# Side-chain substitutions in a minibinder against an orphan protein

The binder covered a surface of the target, an orphan protein, formed by helices and an adjoining proline-containing loop. Nonpolar side chains lay there among acidic residues and an arginine. The binder, 77 residues long, met this surface with its first and third helices.

Target sequence: MELNELSIKLASFETEGANFESFLIANPGEQDVLQVIVDENDELPIFVTQTQEQLLCISYLFDEDEVKPELRNELNETLLRLNVPIPLSAFAKIDNKYAIFGALSVNSSLDDITHELVTLADNAIDALEAVTMYLND

Starting binder sequence: SNLTKREKGIEGLVKFFHGNAKRLVSPEKEEELEEFFGEQLEELLERKELSFLEILDELMQAYFDFMKNRFGIYLNQ

Predicted structure:
């Protein structure tokens, strides 16, 4: 599904307890990105990109500079351990930011995509709570 | 806030595992999940002697055992 088509379908989609707003970010010579806001949570937007194989949904959590330096190794170990038991979402570092993301086949249904987006949004909130002791005051 | 950062972190870990468990079982099992995770949260909040990684390890082990024993779902190899 193309990102512009997804944007249109998200605008009219209703599931119980979920609303979507989206904005296509198109830059010449670069990959398009769809910014998605789930249930008006504009503090933790999800960025959707598409390759030939997948839709990649990314929510940025905090900068590396927000981490207490003495606890960074423990934070990284915690996130790596969480990647195994948590389906559909995984932690990563992208440049100097910590993120949580999910990847879907480009052939995924709208139901699968919206379920991923809602779940990723909830997991992003829960991740910030789970790791709050590692972050600067 | 009524909760310290450590206590919020423990709550966050439990919410993580609870939310993901809900994706692995049918909806009629939700009450069993709520009971299990509620008990885990109460217990772990009292374990002030443990580091946060030790909390994670205990929660992960209890969660893997619960999912296997109760639902036949294997989350660790």
């Amino acid at each position: 599904m193309e990102l512009n088509e997804l944007s249109i379908k998200l605008a009219s989609f209703e599931t119980e307890g979920a609303n979507f707003e989206s904005f296509l970010i198109a830059n010449p010579g670069e990959q398009d990105v769809l910014q998605v806001i789930v249930d008006e949570n504009d503090e933790l937007p999800i960025f959707v990109t598409q390759t030939q194989e997948q839709l990649l949904c990314i929510s940025y959590l905090f900068d590396e500079d927000e981490v207490k330096p003495e606890l960074r190794n423990e934070l990284n170990e915690t996130l790596l351990r969480l990647n195994v038991p948590i389906p559909l979402s995984a932690f990563a570092k992208i440049d100097n930011k910590y993120a949580i993301f999910g990847a879907l086949s480009v052939n995924s249904s709208l139901d699968d995509i919206t379920h991923e987006l809602v779940t990723l949004a909830d997991n992003a909130i829960d991740a910030l709570e789970a790791v709050t002791m590692y972050l600067n005051d | 806030s009524n909760l310290t950062k450590r206590e919020k972190g423990i709550e966050g870990l439990v919410k993580f595992f609870h939310g993901n468990a809900k994706r692995l079982v049918s909806p009629e099992k939700e009450e069993e999940l709520e009971e299990f995770f509620g008990e885990q949260l109460e217990e772990l909040l009292e374990r002030k002697e443990l580091s946060f990684l030790e909390i994670l390890d205990e929660l992960m082990q209890a969660y893997f055992d619960f999912m296997k024993n109760r639902f036949g779902i294997y989350l660790n190899q």

All structures and binding outcomes came from computation, not measurement. Each step changed only the binder and was compared with the baseline, the best design up to that point.

## Step 1: Lys15 to Glu, Phe52 to Met, Asp57 to Phe

Lys15 and Asp57 formed salt bridges with the target's Glu129 and Arg81, and Phe52 lay against its Met133 and Tyr134. In our computational screen, these substitutions were predicted to weaken binding greatly. No reliable pose emerged. Removing both charge pairs and placing a glutamate near acidic residues may have contributed.

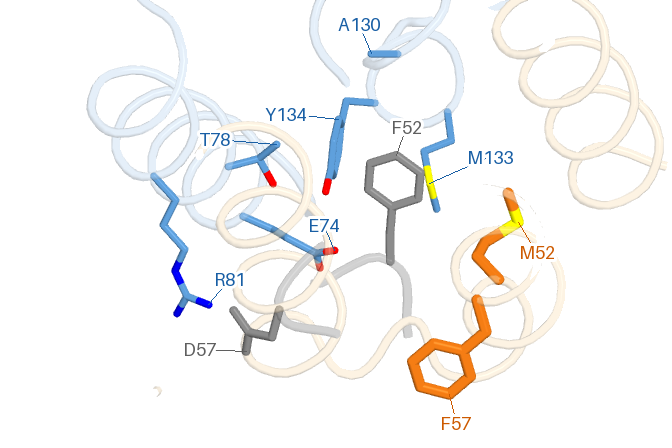
Phe52 to Met and Asp57 to Phe, overlaid on the earlier pose near Arg81, Met133 and Tyr134, with old side chains gray, new ones orange and target residues blue. Only one of the repeated predictions is pictured each time, with dashes for its possible hydrogen bonds; only those that persist from model to model count as bonds in the text.

## Step 2: Leu13 to Phe, Phe16 to Lys, Leu56 to Val

Leu13 touched the target's Leu82 and Ala130, Phe16 a broad patch including Leu82, Ile86 and Phe91, and Leu56 Thr78 and Arg81. Following these substitutions, predicted binding was sharply reduced. The binder could not be placed confidently, perhaps because lysine brought charge into a largely nonpolar site.

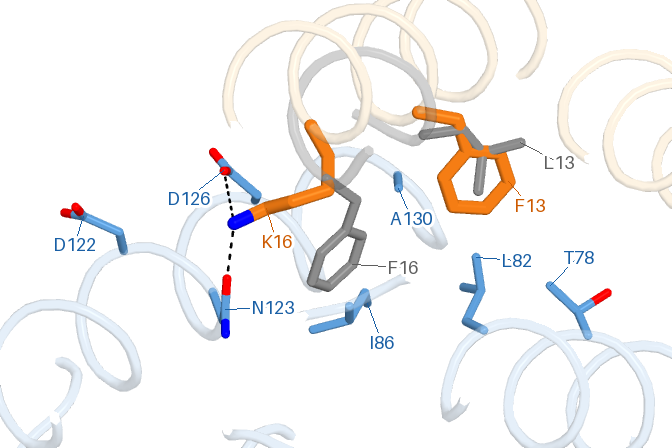
Phe16 to Lys and Leu13 to Phe near the target's Leu82, Ile86 and Ala130.

## Step 3: Gly12 to Ala, Arg23 to Met, Phe52 to Tyr

Gly12 only grazed the target's Asp126, Glu129 and Ala130. Arg23 touched its Leu88, and Phe52 its Met133 and Tyr134. Modelled binding after these substitutions was much stronger, and the variant became the baseline.

Ala12 settled against the residues glycine had grazed, and Met23 added the target's Pro87. Tyr52 kept the ring contacts and hydrogen-bonded to the backbone of Ala130. Closer packing and the new bond plausibly outweighed the loss of the Lys15 salt bridge, though no substitution was tested alone.

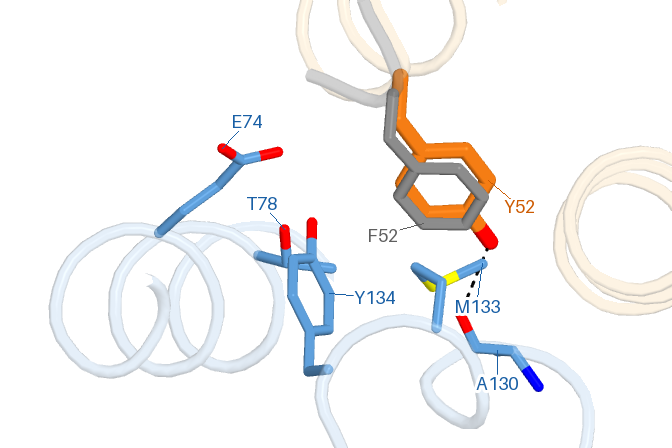
Phe52 to Tyr beside the target's Ala130, Met133 and Tyr134.

## Step 4: Phe16 to Tyr, Asp57 to Gly, Phe64 to Leu

Phe16 contacted the target's Leu82, Ile86 and nearby helix residues, Asp57 paired with Arg81, and Phe64 touched Val84. The screen predicted much weaker binding, with no dependable pose. A buried hydroxyl at position 16 or a helix-loosening glycine could have been responsible.

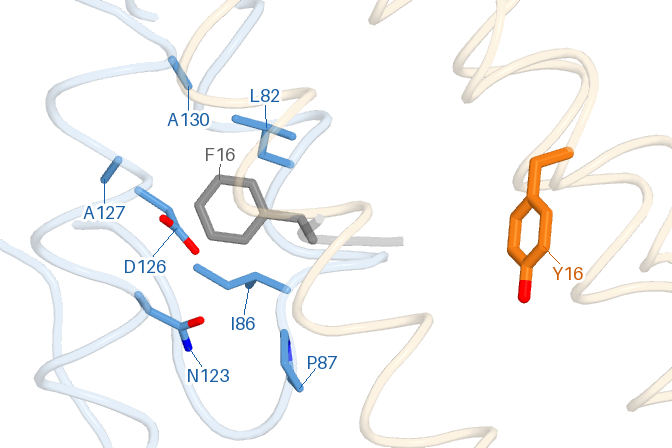
Phe16 to Tyr, overlaid on the earlier pose near the target's Leu82, Ile86 and Asp126.

## Step 5: Phe17 to Met, Met23 to His

Phe17 rested on the target's Pro85, and Met23 on Pro87 and Leu88. Following these substitutions, computed binding fell steeply. Met17 still reached Pro85, but His23 left the loop for the target's Thr119, suggesting that lost nonpolar packing at position 23 was costly.

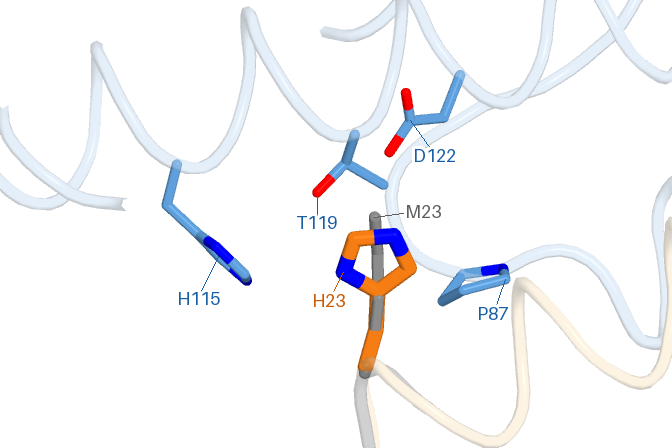
Met23 to His near the target's Pro87 and Thr119, with the old binder overlaid on the new pose.

## Step 6: Gly19 to Ala, Asn20 to Gln

Gly19 scarcely reached the target's Pro87, while Asn20 touched Pro85 and hydrogen-bonded to its backbone. Predicted binding after these substitutions was stronger, and both were carried forward. Ala19 and Gln20 met Pro87, and the longer amide bonded to the backbone of both Val84 and Pro85. Together they probably fitted the loop more closely.

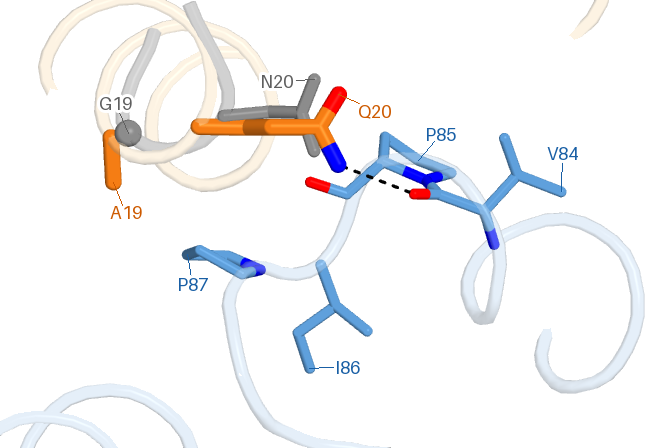
Asn20 to Gln and Gly19 to Ala along the target's Val84 to Pro87.

## Step 7: Gln20 to Arg, Met23 to Ser, Leu56 to Phe

Gln20 held the target's loop backbone, Met23 touched Pro87, Leu88 and Thr119, and Leu56 touched Thr78, Arg81 and Leu82. These substitutions were predicted to weaken binding. Arg20 added a backbone bond to the target's Ile86 but lost Pro87, Ser23 made no lasting contact, and Phe56 lost Thr78. The extra bond apparently did not repay the lost packing.

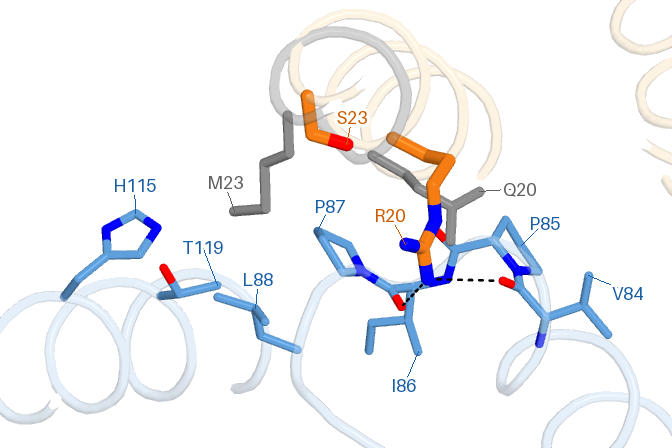
Gln20 to Arg and Met23 to Ser near the target's Pro85, Ile86, Pro87 and Leu88.

## Step 8: Lys8 to His, Leu13 to Trp, Leu53 to His

Lys8 brushed the target's Glu129, Leu13 touched Leu82, and Leu53 spanned Glu74, Glu77, Thr78 and Arg81. Following these substitutions, modelled binding was greatly reduced. Trp13 gained a backbone bond to the target's Ala130, but His53 kept only Glu74. Other third-helix contacts also disappeared, so that helix may have seated less well.

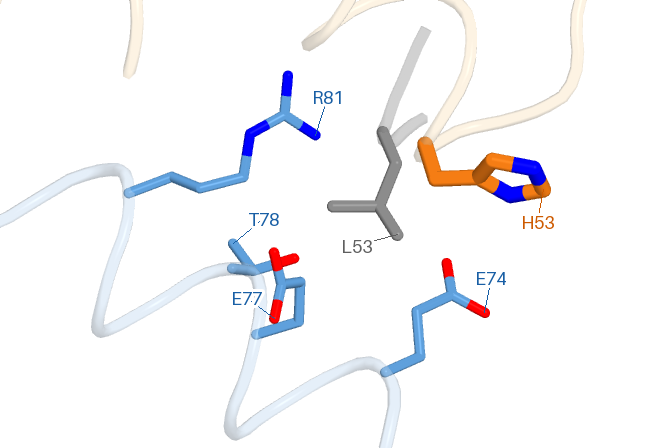
Leu53 to His beside the target's Glu74, Glu77, Thr78 and Arg81.

## Step 9: Phe16 to Ile, Ala21 to Ser, Tyr63 to Trp

Phe16 touched the target's Leu82, Ile86, Asn123, Asp126 and Ala127, whereas Ala21 and Tyr63 had no consistent partner. Computed binding after these substitutions was stronger, making this the baseline.

Ile16 covered a smaller patch of the target (Pro85, Ile86 and Asp126), Ser21 remained uninvolved, and Trp63 reached Val84 and Pro85. The larger ring may have helped while isoleucine kept position 16 nonpolar. The gain came despite losing the Asp57 salt bridge and one Gln20 hydrogen bond.

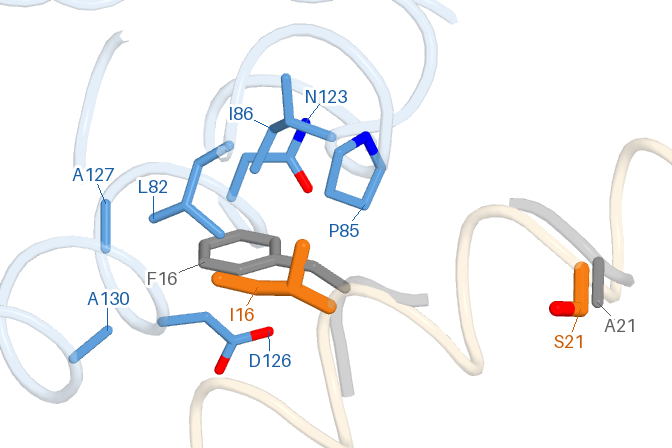
Phe16 to Ile and Ala21 to Ser, with the target's Pro85, Ile86 and Asp126.

## Step 10: Gln20 to Ile, Leu53 to Tyr

Gln20 bonded to the backbone of the target's Val84, and Leu53 touched Glu74, Glu77 and Thr78. In the screen, this pair was predicted to weaken binding. Tyr53 formed hydrogen bonds to the target's Glu77 and Arg81, while Ile20 kept both proline contacts but lost the backbone bond. The new bonds, probably exposed to water, may have been worth less.

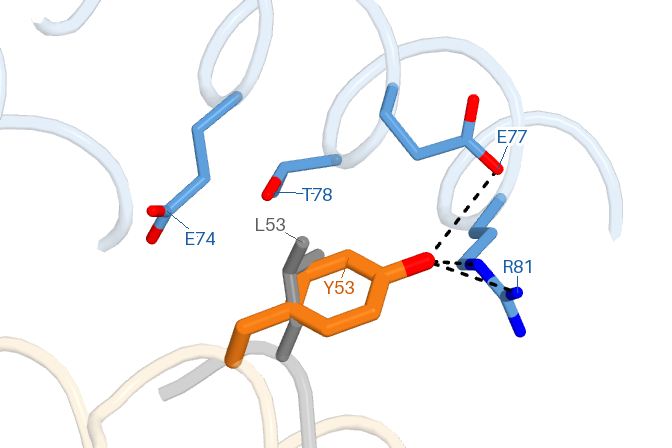
Leu53 to Tyr beside the target's Glu77 and Arg81.

## Step 11: Lys8 to His, Phe17 to Met

Lys8 lay against the target's Glu129, and Phe17 against Pro85. Following these substitutions, predicted binding was essentially unaltered, and the baseline stood. His8 only skimmed Glu129, and Met17 retained Pro85. This tolerance suggested that their companion substitutions drove the losses in steps 5 and 8.

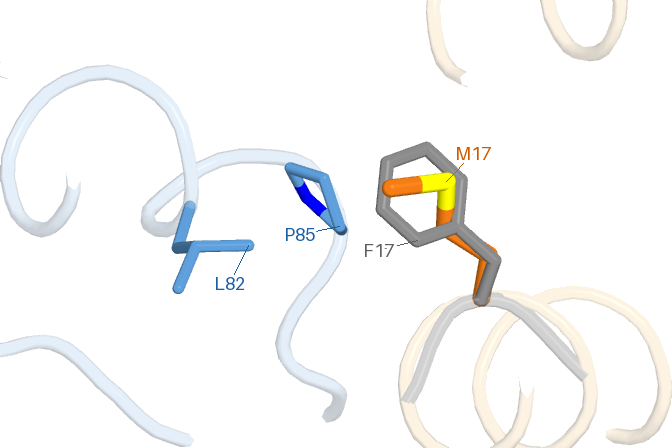
Phe17 to Met near the target's Leu82 and Pro85.

## Step 12: Gly9 to Ile, Ala12 to His, Tyr52 to Met

Gly9 lightly touched the target's Glu129, Ala130 and Met133. Ala12 sat against Glu129 and Ala130, and Tyr52 bonded to Ala130 beside Met133 and Tyr134. Modelled binding after these substitutions was far weaker. Ile9 and His12 added contacts, including a His12 bond to the target's Asp126, but Met52 kept only Met133. Losing the tyrosine, or crowding the closely apposed helices, could explain the decline.

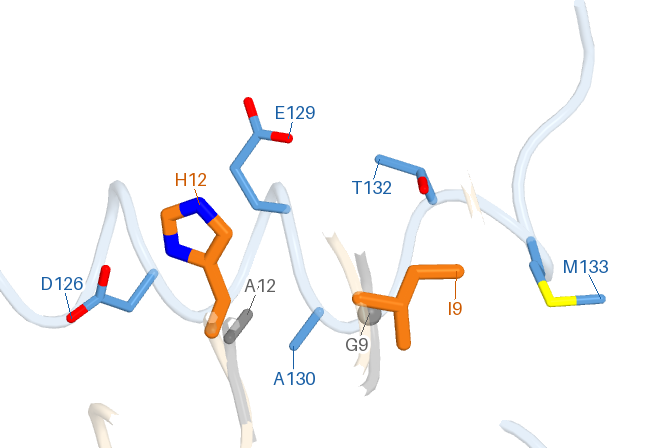
Ala12 to His and Gly9 to Ile against the target's Asp126, Glu129, Ala130 and Met133.

## Step 13: Lys8 to Met, Ala12 to Leu, Trp63 to Leu

Lys8 and Ala12 met the target's Glu129, Ala12 also met Ala130, and Trp63 covered Val84 and Pro85. These substitutions were predicted to weaken binding severely, and no trustworthy pose resulted. Leucine may have been too large at position 12 and too small at 63.

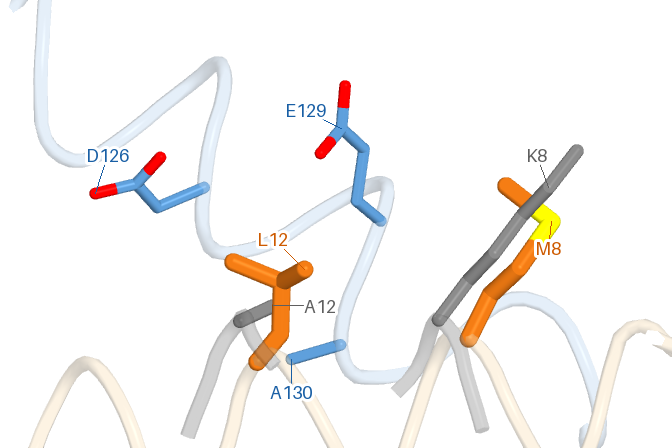
Ala12 to Leu and Lys8 to Met near the target's Glu129 and Ala130.

## Step 14: Lys8 to Gln, Ile16 to Arg, Gln20 to Arg

Lys8 touched the target's Glu129, Ile16 touched Pro85, Ile86 and Asp126, and Gln20 bonded to Val84. Following these substitutions, computed binding was much reduced. Arg16 gained a salt bridge to the target's Asp126 and a hydrogen bond to Asn123, but Arg20 made no backbone bond. As with lysine earlier, burying charge at position 16 was a likely cost.

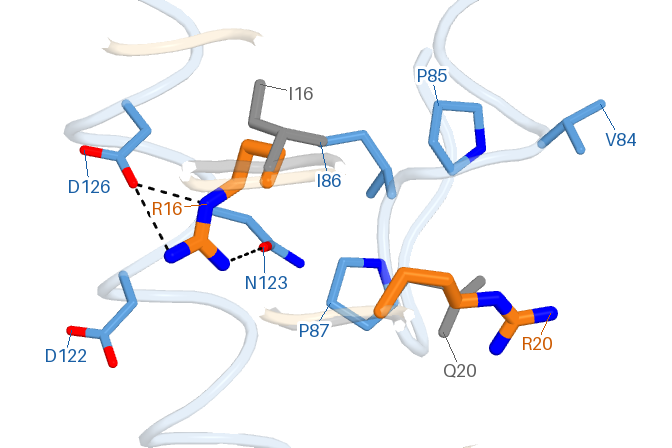
Ile16 to Arg and Gln20 to Arg near the target's Val84, Pro85, Asn123 and Asp126.

## Step 15: Lys5 to His, Lys8 to Asn, Leu56 to Trp

Lys5 touched the target's Thr132 and Met133, Lys8 its Glu129, and Leu56 its Thr78 and Arg81. Predicted binding after these substitutions was far weaker. His5 kept its partners and Asn8 barely reached Glu129. Trp56 added the target's Leu82 and Pro85, while the binder's Leu53 lost Glu77 and Thr78. The bulky ring may have displaced its neighbor, though the contacts did not fully explain the drop.

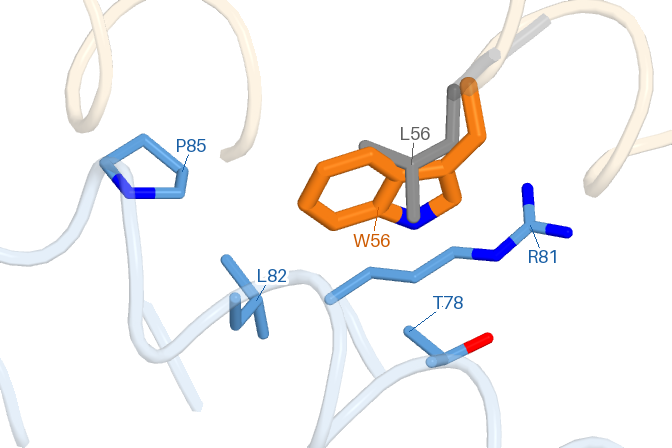
Leu56 to Trp among the target's Thr78, Arg81, Leu82 and Pro85.

## Step 16: Lys8 to Tyr, Tyr52 to Met, Asp57 to Trp

Lys8 touched the target's Glu129, Tyr52 engaged Ala130, Met133 and Tyr134, and Asp57 grazed Arg81. The screen predicted a large loss of binding. Tyr8 hardly met Glu129, and neither Met52 nor Trp57 held a contact, suggesting that this part of the third helix had lost its anchor.

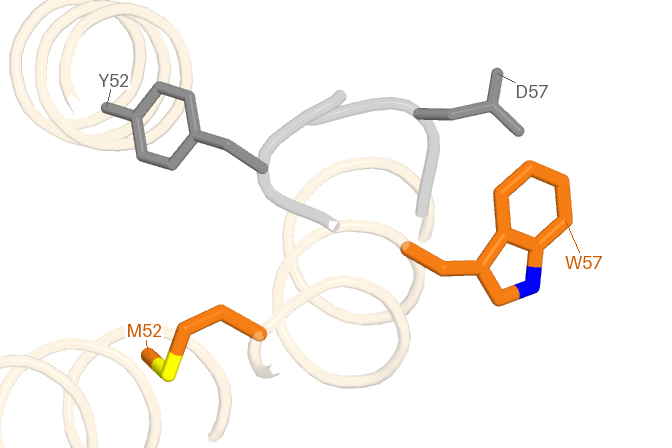
Tyr52 to Met and Asp57 to Trp, with the old binder overlaid on the new pose and no target residue near enough to draw.

## The final design

The best design came from step 9 and combined the substitutions of steps 3, 6 and 9. Its interface was modelled with confidence, and it was predicted to bind far more strongly than the starting binder.

Final binder sequence: SNLTKREKGIEALVKIFHAQSKMLVSPEKEEELEEFFGEQLEELLERKELSYLEILDELMQAWFDFMKNRFGIYLNQ

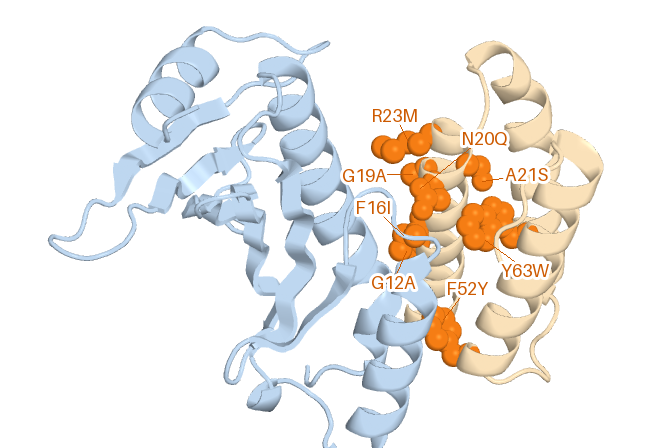
The final complex, with the target pale blue, the binder pale orange and side chains that differ from the start as orange spheres.

## What the predictions favored

Because substitutions were made in groups, these preferences were inferences. On the binder's first helix, the predictions favored a small alanine at 12 against the target's Glu129 and Ala130, leucine at 13 against Leu82, and nonpolar isoleucine or phenylalanine at 16 against Ile86. The target's loop was best served by alanine at 19, glutamine at 20 bonding to its backbone, and methionine at 23 over Pro87 and Leu88. Position 17 accepted phenylalanine or methionine.

On the third helix, they favored tyrosine at 52 for the target's Ala130, Met133 and Tyr134, leucines at 53 and 56 around Thr78, and tryptophan at 63 over Val84 and Pro85.

The predictions argued against bulk at 12, charge or a hydroxyl at 16, small or polar replacements for Met23, methionine at 52, and rings at 53 or 56. Added salt bridges and hydrogen bonds did not by themselves ensure stronger predicted binding.